Target, a DUF2267 domain-containing protein from Rhodobacterales: MPMPWTFRHPGKEWTAFLDDIREIMDTPSSNVAYTAAEGVFAAFRARLSIQTALDFAQVLPSVPRALFVQGWRVADPLPWAGPDDYLAEVRALRADHNFVSDNAVEAVSYALHRALRPGDLDRALARIGPEAQAFWRLEGYAPEDLAPGIR

Starting design, an 82-residue minibinder: SRRERREARLRRRAGGGSPAERAERRRLARRAEDLLRYLRRRGGLMSPEQARLAEHYLRRFDYMAPRSQRLFVEELEDFAAQ

Computed backbone of the complex, before any changes:
């Protein structure tokens, strides 16, 4: 019985996801890309109720889904904020030696859009609300930039 | 191509800037150079991987957005203050 693609080829999907982040951040380091993804997911997750976070996680590929829930401690949702606040939270994750660039949220958003079927992320974010849509919004990208591609 | 569009996005983020903004970016570049020179000479304050990343960012400094340039210098200052 065939498993879904994301369970059959999780390593390939994960490598592509990190490659996309590294491309936008202009860094050779998968560790920097990983830290960016971890921090961006944590910042986004912190604004969601438990049920909303679980619903959002359903649309993610398997390894990003695991990262999305990693280290999760239940707490009241934080208020939505702005890009500078989210970046500060990402950088605080490894406060003393963090080389995450200022475009980390953009990079993770780019990678996530490319990892999902067209429209799946948009539909998931619309169910959450305009602040969630704003968190992941990309400007200046052509549709072909966001389509999945062979690396 | 994707590569060309990526380079264009990086250049747009870096911007040209006013004379004051360009002067500030030159100041930050000199500061980063001095800090990295100090950190290399002092030794023991950065892992080999961290040093390689710092060298990468310095080589690419002019492609970094102004905010990223400031953040990079702040990271080097944090290493030096250990």
């Amino acid at each position: 019985m065939p498993m879904p693609w994301t369970f059959r080829h999780p390593g390939k999907e994960w490598t592509a996801f990190l490659d996309d982040i590294r491309e936008i951040m202009d860094t050779p380091s998968s560790n920097v890309a990983y830290t960016a993804a971890e921090g961006v997911f944590a910042a986004f997750r912190a604004r969601l109720s438990i049920q909303t976070a679980l619903d959002f996680a359903q649309v993610l590929p398997s390894v990003p889904r695991a990262l999305f829930v990693q280290g999760w401690r239940v707490a009241d949702p934080l208020p939505w904020a702005g890009p500078d606040d989210y970046l500060a939270e990402v950088r605080a994750l490894r406060a003393d030696h963090n080389f995450v660039s200022d475009n980390a949220v953009e990079a993770v958003s780019y990678a996530l859009h490319r990892a999902l079927r067209p429209g799946d992320l948009d539909r998931a974010l619309a169910r959450i609300g305009p602040e969630a849509q704003a968190f992941w919004r990309l400007e200046g990208y052509a549709p072909e930039d966001l389509a999945p591609g062979i690396r | 191509s994707r590569r060309e569009r990526r380079e264009a996005r990086l250049r747009r983020r870096a911007g040209g800037g006013s004379p004051a903004e360009r002067a500030e970016r030159r100041r930050l570049a000199r500061r980063a150079e001095d800090l990295l020179r100090y950190l290399r000479r002092r030794g023991g304050l950065m892992s080999p991987e961290q040093a390689r990343l710092a060298e990468h960012y310095l080589r690419r400094f002019d492609y970094m957005a102004p905010r990223s340039q400031r953040l990079f210098v702040e990271e080097l200052e944090d290493f030096a203050a250990q």

The site on the target included an acidic stretch around Glu23 and Asp26, the loop from His97 to Asn103, and nearby residues such as Asp84, Arg91 and Asp145. The binder faced it with its first, third and fourth helices. All structures and effects on binding described here came from computation, not from experiment. Mutated residues are always the binder's, and their contact partners the target's.

## Round 1

The starting design received aspartate in place of Pro48 and alanine in place of Ser68. Pro48 had no stable contact, whereas Ser68, in helix 4, hydrogen-bonded to the side chain and backbone of Asp102. The pair was predicted to impair binding and was dropped. No reliable pose emerged. Loss of the serine hydroxyl may have mattered, but the two mutations were not separated.

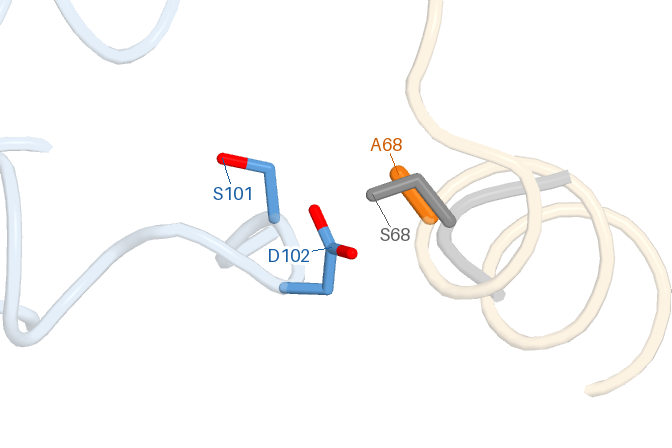
Alanine in place of Ser68, overlaid on the earlier pose near Ser101 and Asp102, with the old side chain gray, the new one orange and target residues blue. These views use one predicted model apiece and draw its polar contacts as dashes; the description keeps to bonds found in a majority of the models.

## Round 2

Next came leucine in place of Arg9 and histidine in place of Gln82. Arg9, in helix 1, lay against Tyr141 and formed a salt bridge with Asp145; the terminal Gln82 only grazed His97. Predicted affinity was lower, and the starting design remained the current lead. The variant could not be placed with confidence. Leucine cannot form a salt bridge, which offered one possible cause.

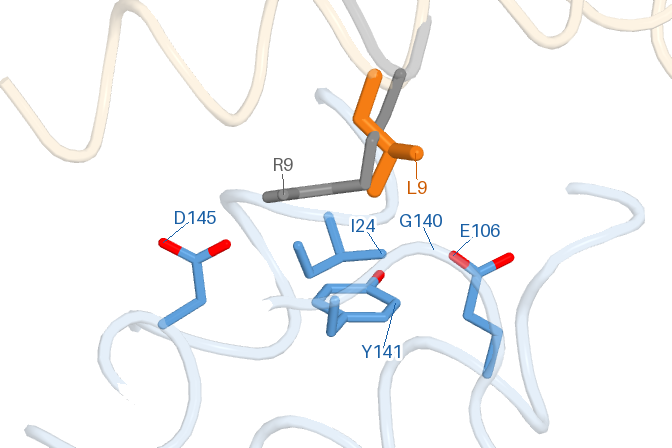
Leucine in place of Arg9, with the target's Tyr141 and Asp145 among the residues drawn.

## Round 3

Helix 4 took threonine in place of Glu75 and serine in place of Asp78. Glu75 formed a salt bridge with Arg91, rested against Asn98 and Phe99, and hydrogen-bonded to the Asn98 backbone. Asp78 had no lasting partner.

By the model, this variant was far more likely to bind, and it became the current lead. Thr75 hydrogen-bonded to Arg91, kept the Asn98 and Phe99 contacts, and added packing against His97, whose backbone formed a hydrogen bond with Ser78. The binder's Ala54 also met Phe99, and its Leu71 gained a backbone hydrogen bond with Arg91. Small, neutral side chains may have let the helix settle closer to an acidic target, though neither mutation could be credited alone.

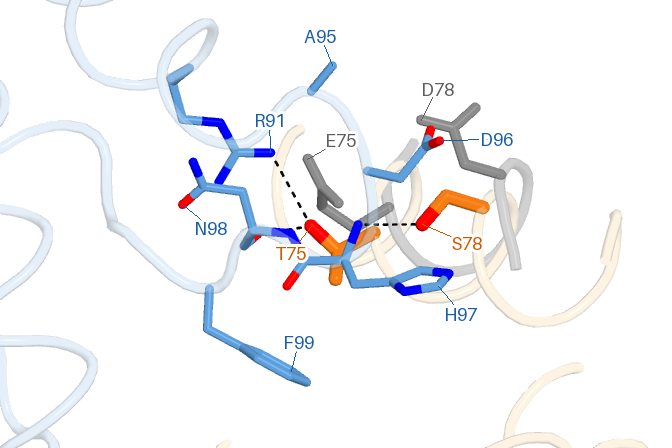
Threonine in place of Glu75 and serine in place of Asp78, beside Arg91, His97, Asn98 and Phe99.

## Round 4

This round combined valine in place of Arg5 with phenylalanine in place of Tyr57. Arg5 formed a salt bridge with Asp145. Tyr57, in helix 3, packed against and hydrogen-bonded to both Thr27 and Phe99, the latter through its backbone. Predicted affinity fell sharply, and the current lead stood. No dependable pose was found. Each mutation removed a polar group used at the interface, so either could have been responsible.

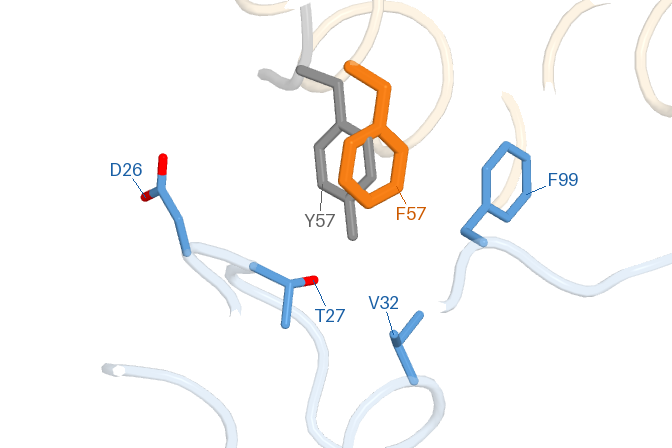
Phenylalanine in place of Tyr57, near Asp26, Thr27, Val32 and Phe99.

## Round 5

The mutation was glutamate in place of Ala65, a residue in the loop before helix 4 that just brushed Asp102. It was predicted to impair binding severely and was discarded. The binder's position became uncertain, perhaps because the loop could not accommodate a longer side chain.

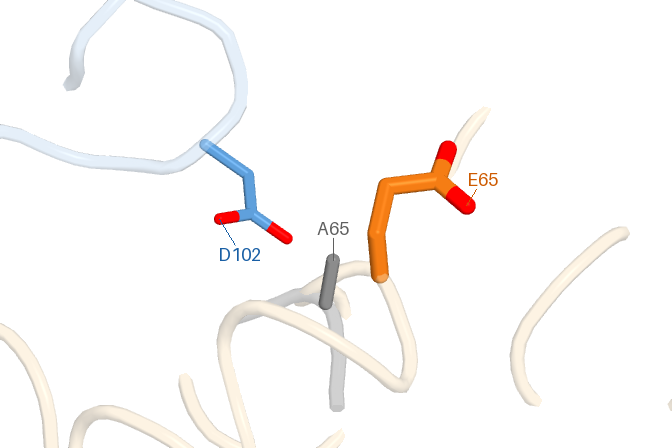
Glutamate in place of Ala65, next to Asp102.

## Round 6

The same position near Asp102 was tested with lysine in place of Ala65. The model rated this variant much less likely to bind, so alanine stayed. Again there was no credible pose. Opposite charges had fared alike, which pointed toward size or loop conformation as the constraint.

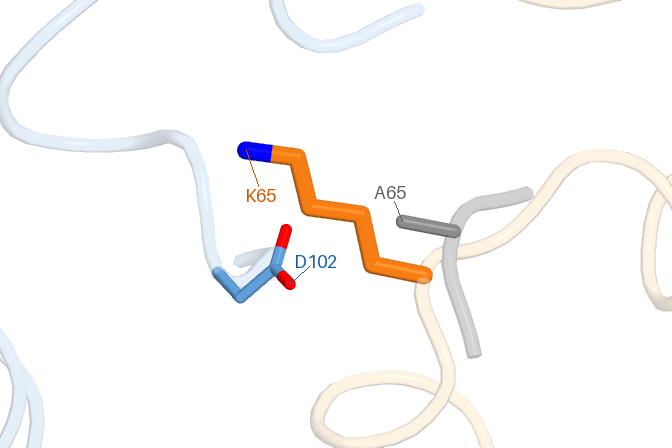
Lysine in place of Ala65, next to Asp102.

## Round 7

Threonine in place of Arg13 was paired with histidine in place of Thr75. Arg13, in helix 1, formed a salt bridge with Asp102 and touched Asn103, while Thr75 engaged Arg91 and His97 through Phe99. Predicted affinity was far lower, and both were rejected. The complex was too uncertain to interpret; a lost charge pair or a ring crowding the target's loop could each have contributed.

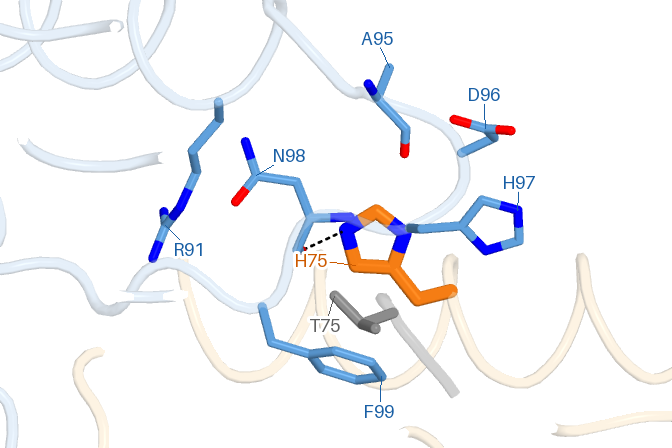
Histidine in place of Thr75, facing Arg91 and the Ala95 to Phe99 segment.

## Round 8

The variant carried tyrosine in place of Leu10, which lay against Asp26, and isoleucine in place of Phe79, which contacted His97 and Phe99. Together they were predicted to impair binding greatly and were not kept. No trustworthy pose resulted. Branched isoleucine may have covered the two target rings poorly, although added bulk at position 10 was also a possible cause.

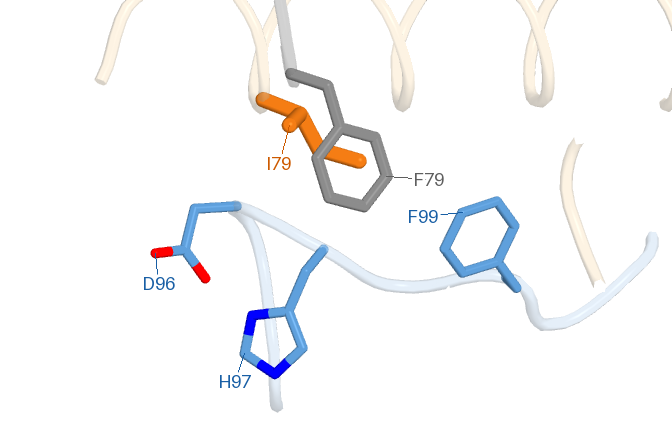
Isoleucine in place of Phe79, near Asp96, His97 and Phe99.

## Round 9

Tryptophan in place of Tyr57 changed the ring that linked Thr27 and Phe99. By the model, binding became far less likely, and tyrosine was retained. The variant had no well-defined pose. Tryptophan is bulkier and lacks the hydroxyl, so it probably could not reproduce tyrosine's hydrogen bonds.

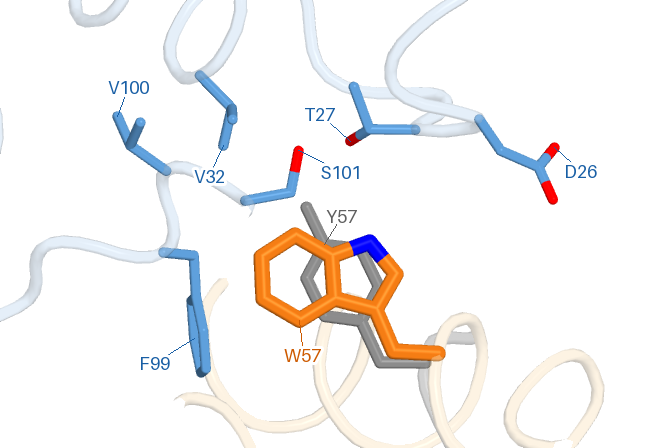
Tryptophan in place of Tyr57, with Thr27, Phe99 and neighboring target residues.

## Round 10

The C-terminus received phenylalanine in place of Gln82, which in the current lead rested against His97. Predicted affinity dropped steeply, and the mutation was set aside. No convincing pose was obtained, and the one contact at stake did not readily explain so large an effect.

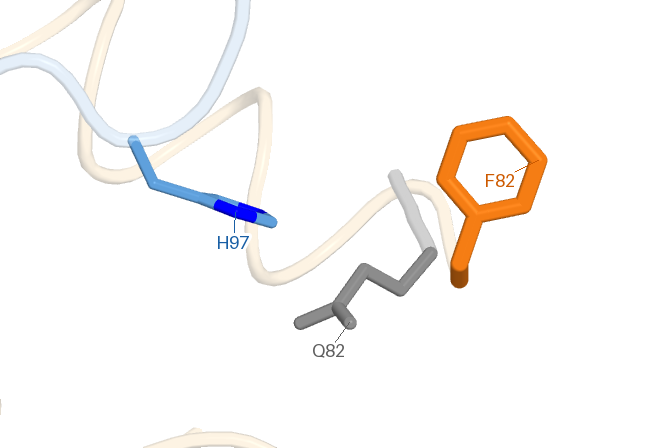
Phenylalanine in place of Gln82, beside His97.

## Round 11

Helix 3 received histidine in place of Gln50, which packed against Phe99. This was predicted to improve binding, and the variant became the current lead. His50 kept the Phe99 contact, while the binder's Gln82 lost touch with His97. A flat imidazole ring may have fitted the aromatic Phe99 better than a flexible amide did.

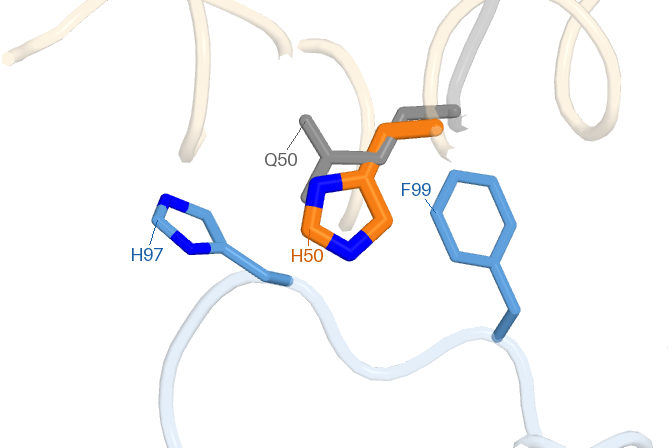
Histidine in place of Gln50, near His97 and Phe99.

## Round 12

Arginine in place of Ala23 accompanied asparagine in place of Ser68. Ala23, in helix 2, had no persistent contact; Ser68 hydrogen-bonded to Asp102. The variant was much less likely to bind, by the model, and was abandoned.

Arg23 found no steady partner either. Asn68 packed against Ser101 and Asp102 and kept the bond to the Asp102 backbone, but lost the one to its side chain. The binder's Tyr57 also lost its bond to the Phe99 backbone, and its Arg5 a salt bridge with Glu144. Serine may have fitted this spot more exactly, though an effect of Arg23 could not be excluded.

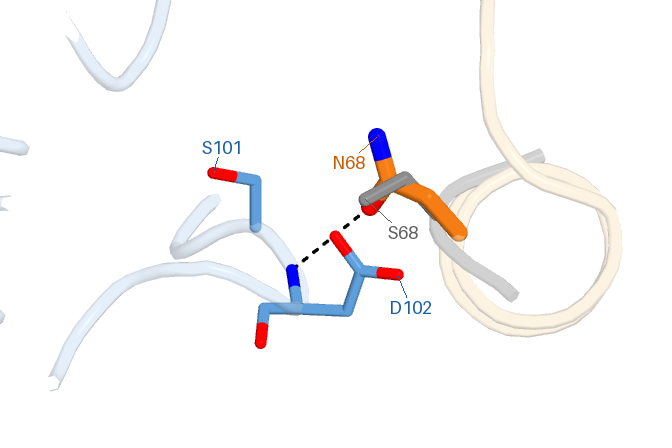
Asparagine in place of Ser68, beside Ser101 and Asp102.

## Round 13

The mutations were methionine in place of Glu49 and lysine in place of Arg67. Glu49 hydrogen-bonded to Asn31, and Arg67 formed a salt bridge with Asp84 while lying against Leu87 and Asp102. Predicted affinity was much lower, leaving the current lead unchanged. The pose was unresolved. Lysine preserves charge but lacks arginine's broad guanidinium group, and methionine hydrogen-bonds poorly, so either might have contributed.

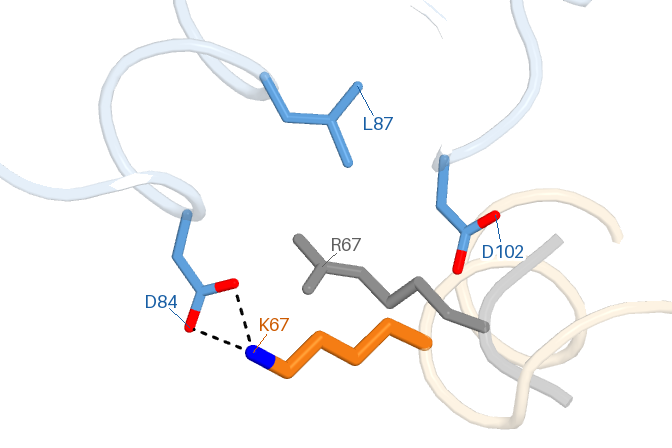
Lysine in place of Arg67, near Asp84, Leu87 and Asp102.

## Round 14

Leucine in place of Ala65 put a hydrophobic side chain at the loop's glancing contact with Asp102. The model predicted strongly impaired binding, and alanine was kept. No reliable pose appeared. Acidic, basic and nonpolar replacements had now behaved alike, suggesting that the position needed a small residue.

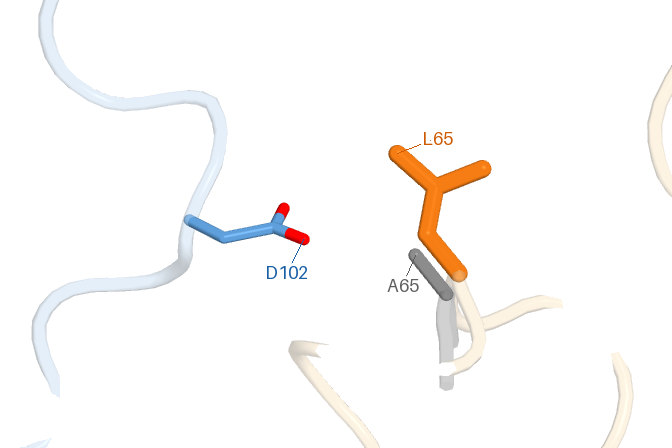
Leucine in place of Ala65, next to Asp102.

## Round 15

Helix 4 took arginine in place of Gln69, which had no stable target contact. Predicted affinity was higher, and this variant became the current lead. Arg69 made no such contact either, so contacts did not explain the gain. Long-range attraction to the acidic site, or a steadier helix, was possible.

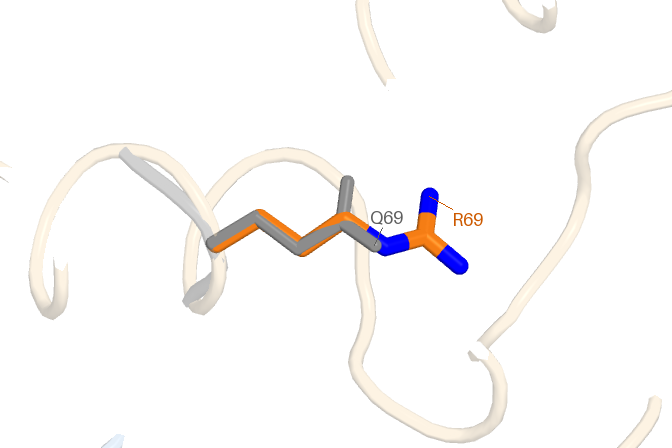
Arginine in place of Gln69, with no target residue close enough to be drawn.

## Round 16

Methionine in place of Ala54 lengthened a helix 3 side chain that touched Phe99. Binding was far less likely, by the model, and the mutation was rejected. The binder could not be positioned reliably. The close fit around Phe99 probably left little room beyond a methyl group.

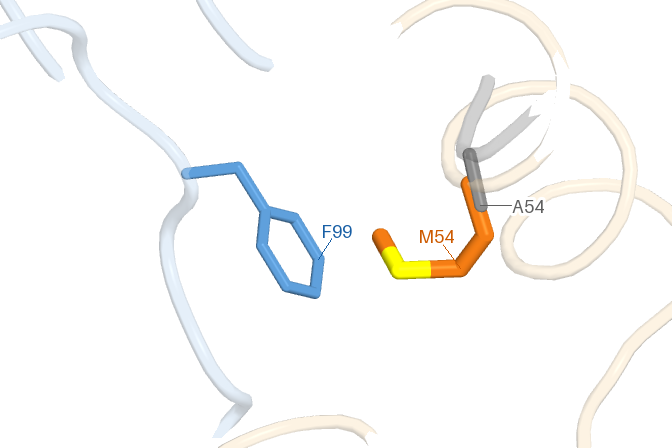
Methionine in place of Ala54, beside Phe99.

## Round 17

Methionine in place of Arg13 altered the residue that paired with Asp102 and touched Asn103. It was predicted to impair binding substantially, so arginine stayed. Met13 held no lasting contact with the target. A long side chain was apparently insufficient without the positive charge.

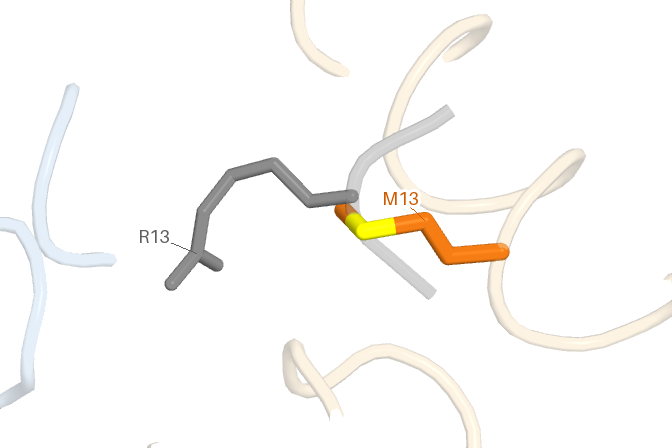
Methionine in place of Arg13, with the old binder overlaid on the new pose and no target residue close enough to be drawn.

## Round 18

Phenylalanine in place of Tyr57, this time alone, removed the hydroxyl from the residue bridging Thr27 and Phe99. Predicted affinity was far lower, and tyrosine remained. Phe57 still packed against Phe99 but lost both hydrogen bonds and the packing against Thr27. The hydroxyl therefore seemed to tie the two target loops to the binder.

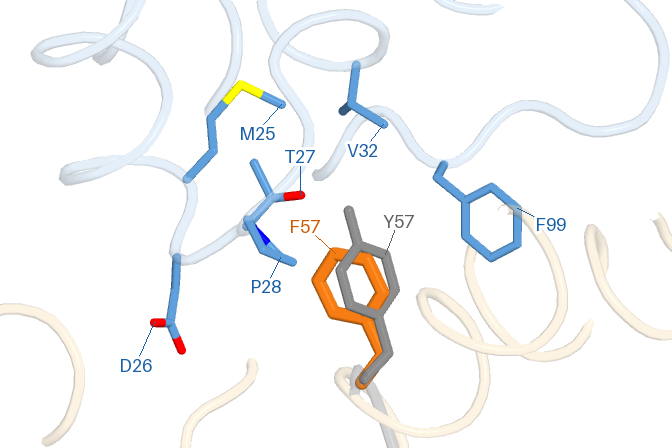
Phenylalanine in place of Tyr57, with Thr27, Phe99 and surrounding target residues.

## The final design

The best design came from round 15 and carried His50, Arg69, Thr75 and Ser78. Its predicted affinity was far higher than that of the starting design, and its interface was modelled with confidence, although Ser78 was no longer among the steady contacts.

Final sequence: SRRERREARLRRRAGGGSPAERAERRRLARRAEDLLRYLRRRGGLMSPEHARLAEHYLRRFDYMAPRSRRLFVETLESFAAQ

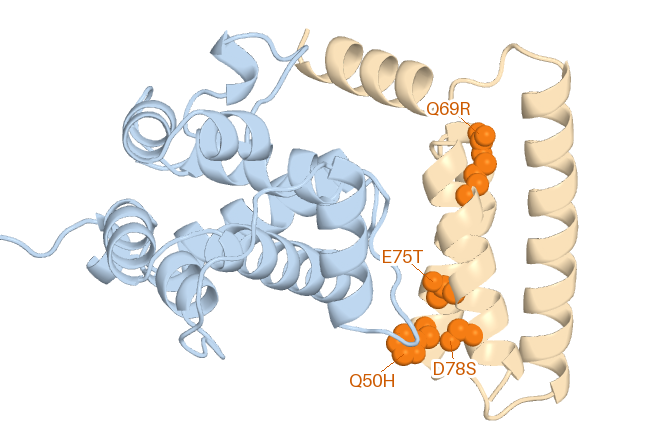
The whole final complex, with the target pale blue, the binder pale orange and side chains that differ from the start as orange spheres.

The predictions favored a binder that enclosed the target's Phe99 with His50, Leu53, Ala54, Tyr57, Phe72, Thr75 and Phe79. Single mutations supported histidine at binder position 50, a small side chain at 54, and tyrosine with its hydroxyl at 57. Paired mutations supported small hydroxyl-bearing residues at 75 and 78, near the target's Arg91 and His97, and more tentatively serine at 68, against Asp102.

Around this core, the binder's arginines met the target's acidic residues: Arg2 with Glu23, Arg5 and Arg9 with Asp145, Arg6 and Arg60 with Asp26, Arg13 with Asp102, and Arg67 with Asp84. Only Arg13 among them was tested alone. Arginine was also favored at binder position 69, despite making no steady contact. The predictions argued against enlarging the binder's Ala54 or Ala65, replacing Tyr57 with another aromatic, removing the charge of Arg13, or ending the chain with phenylalanine.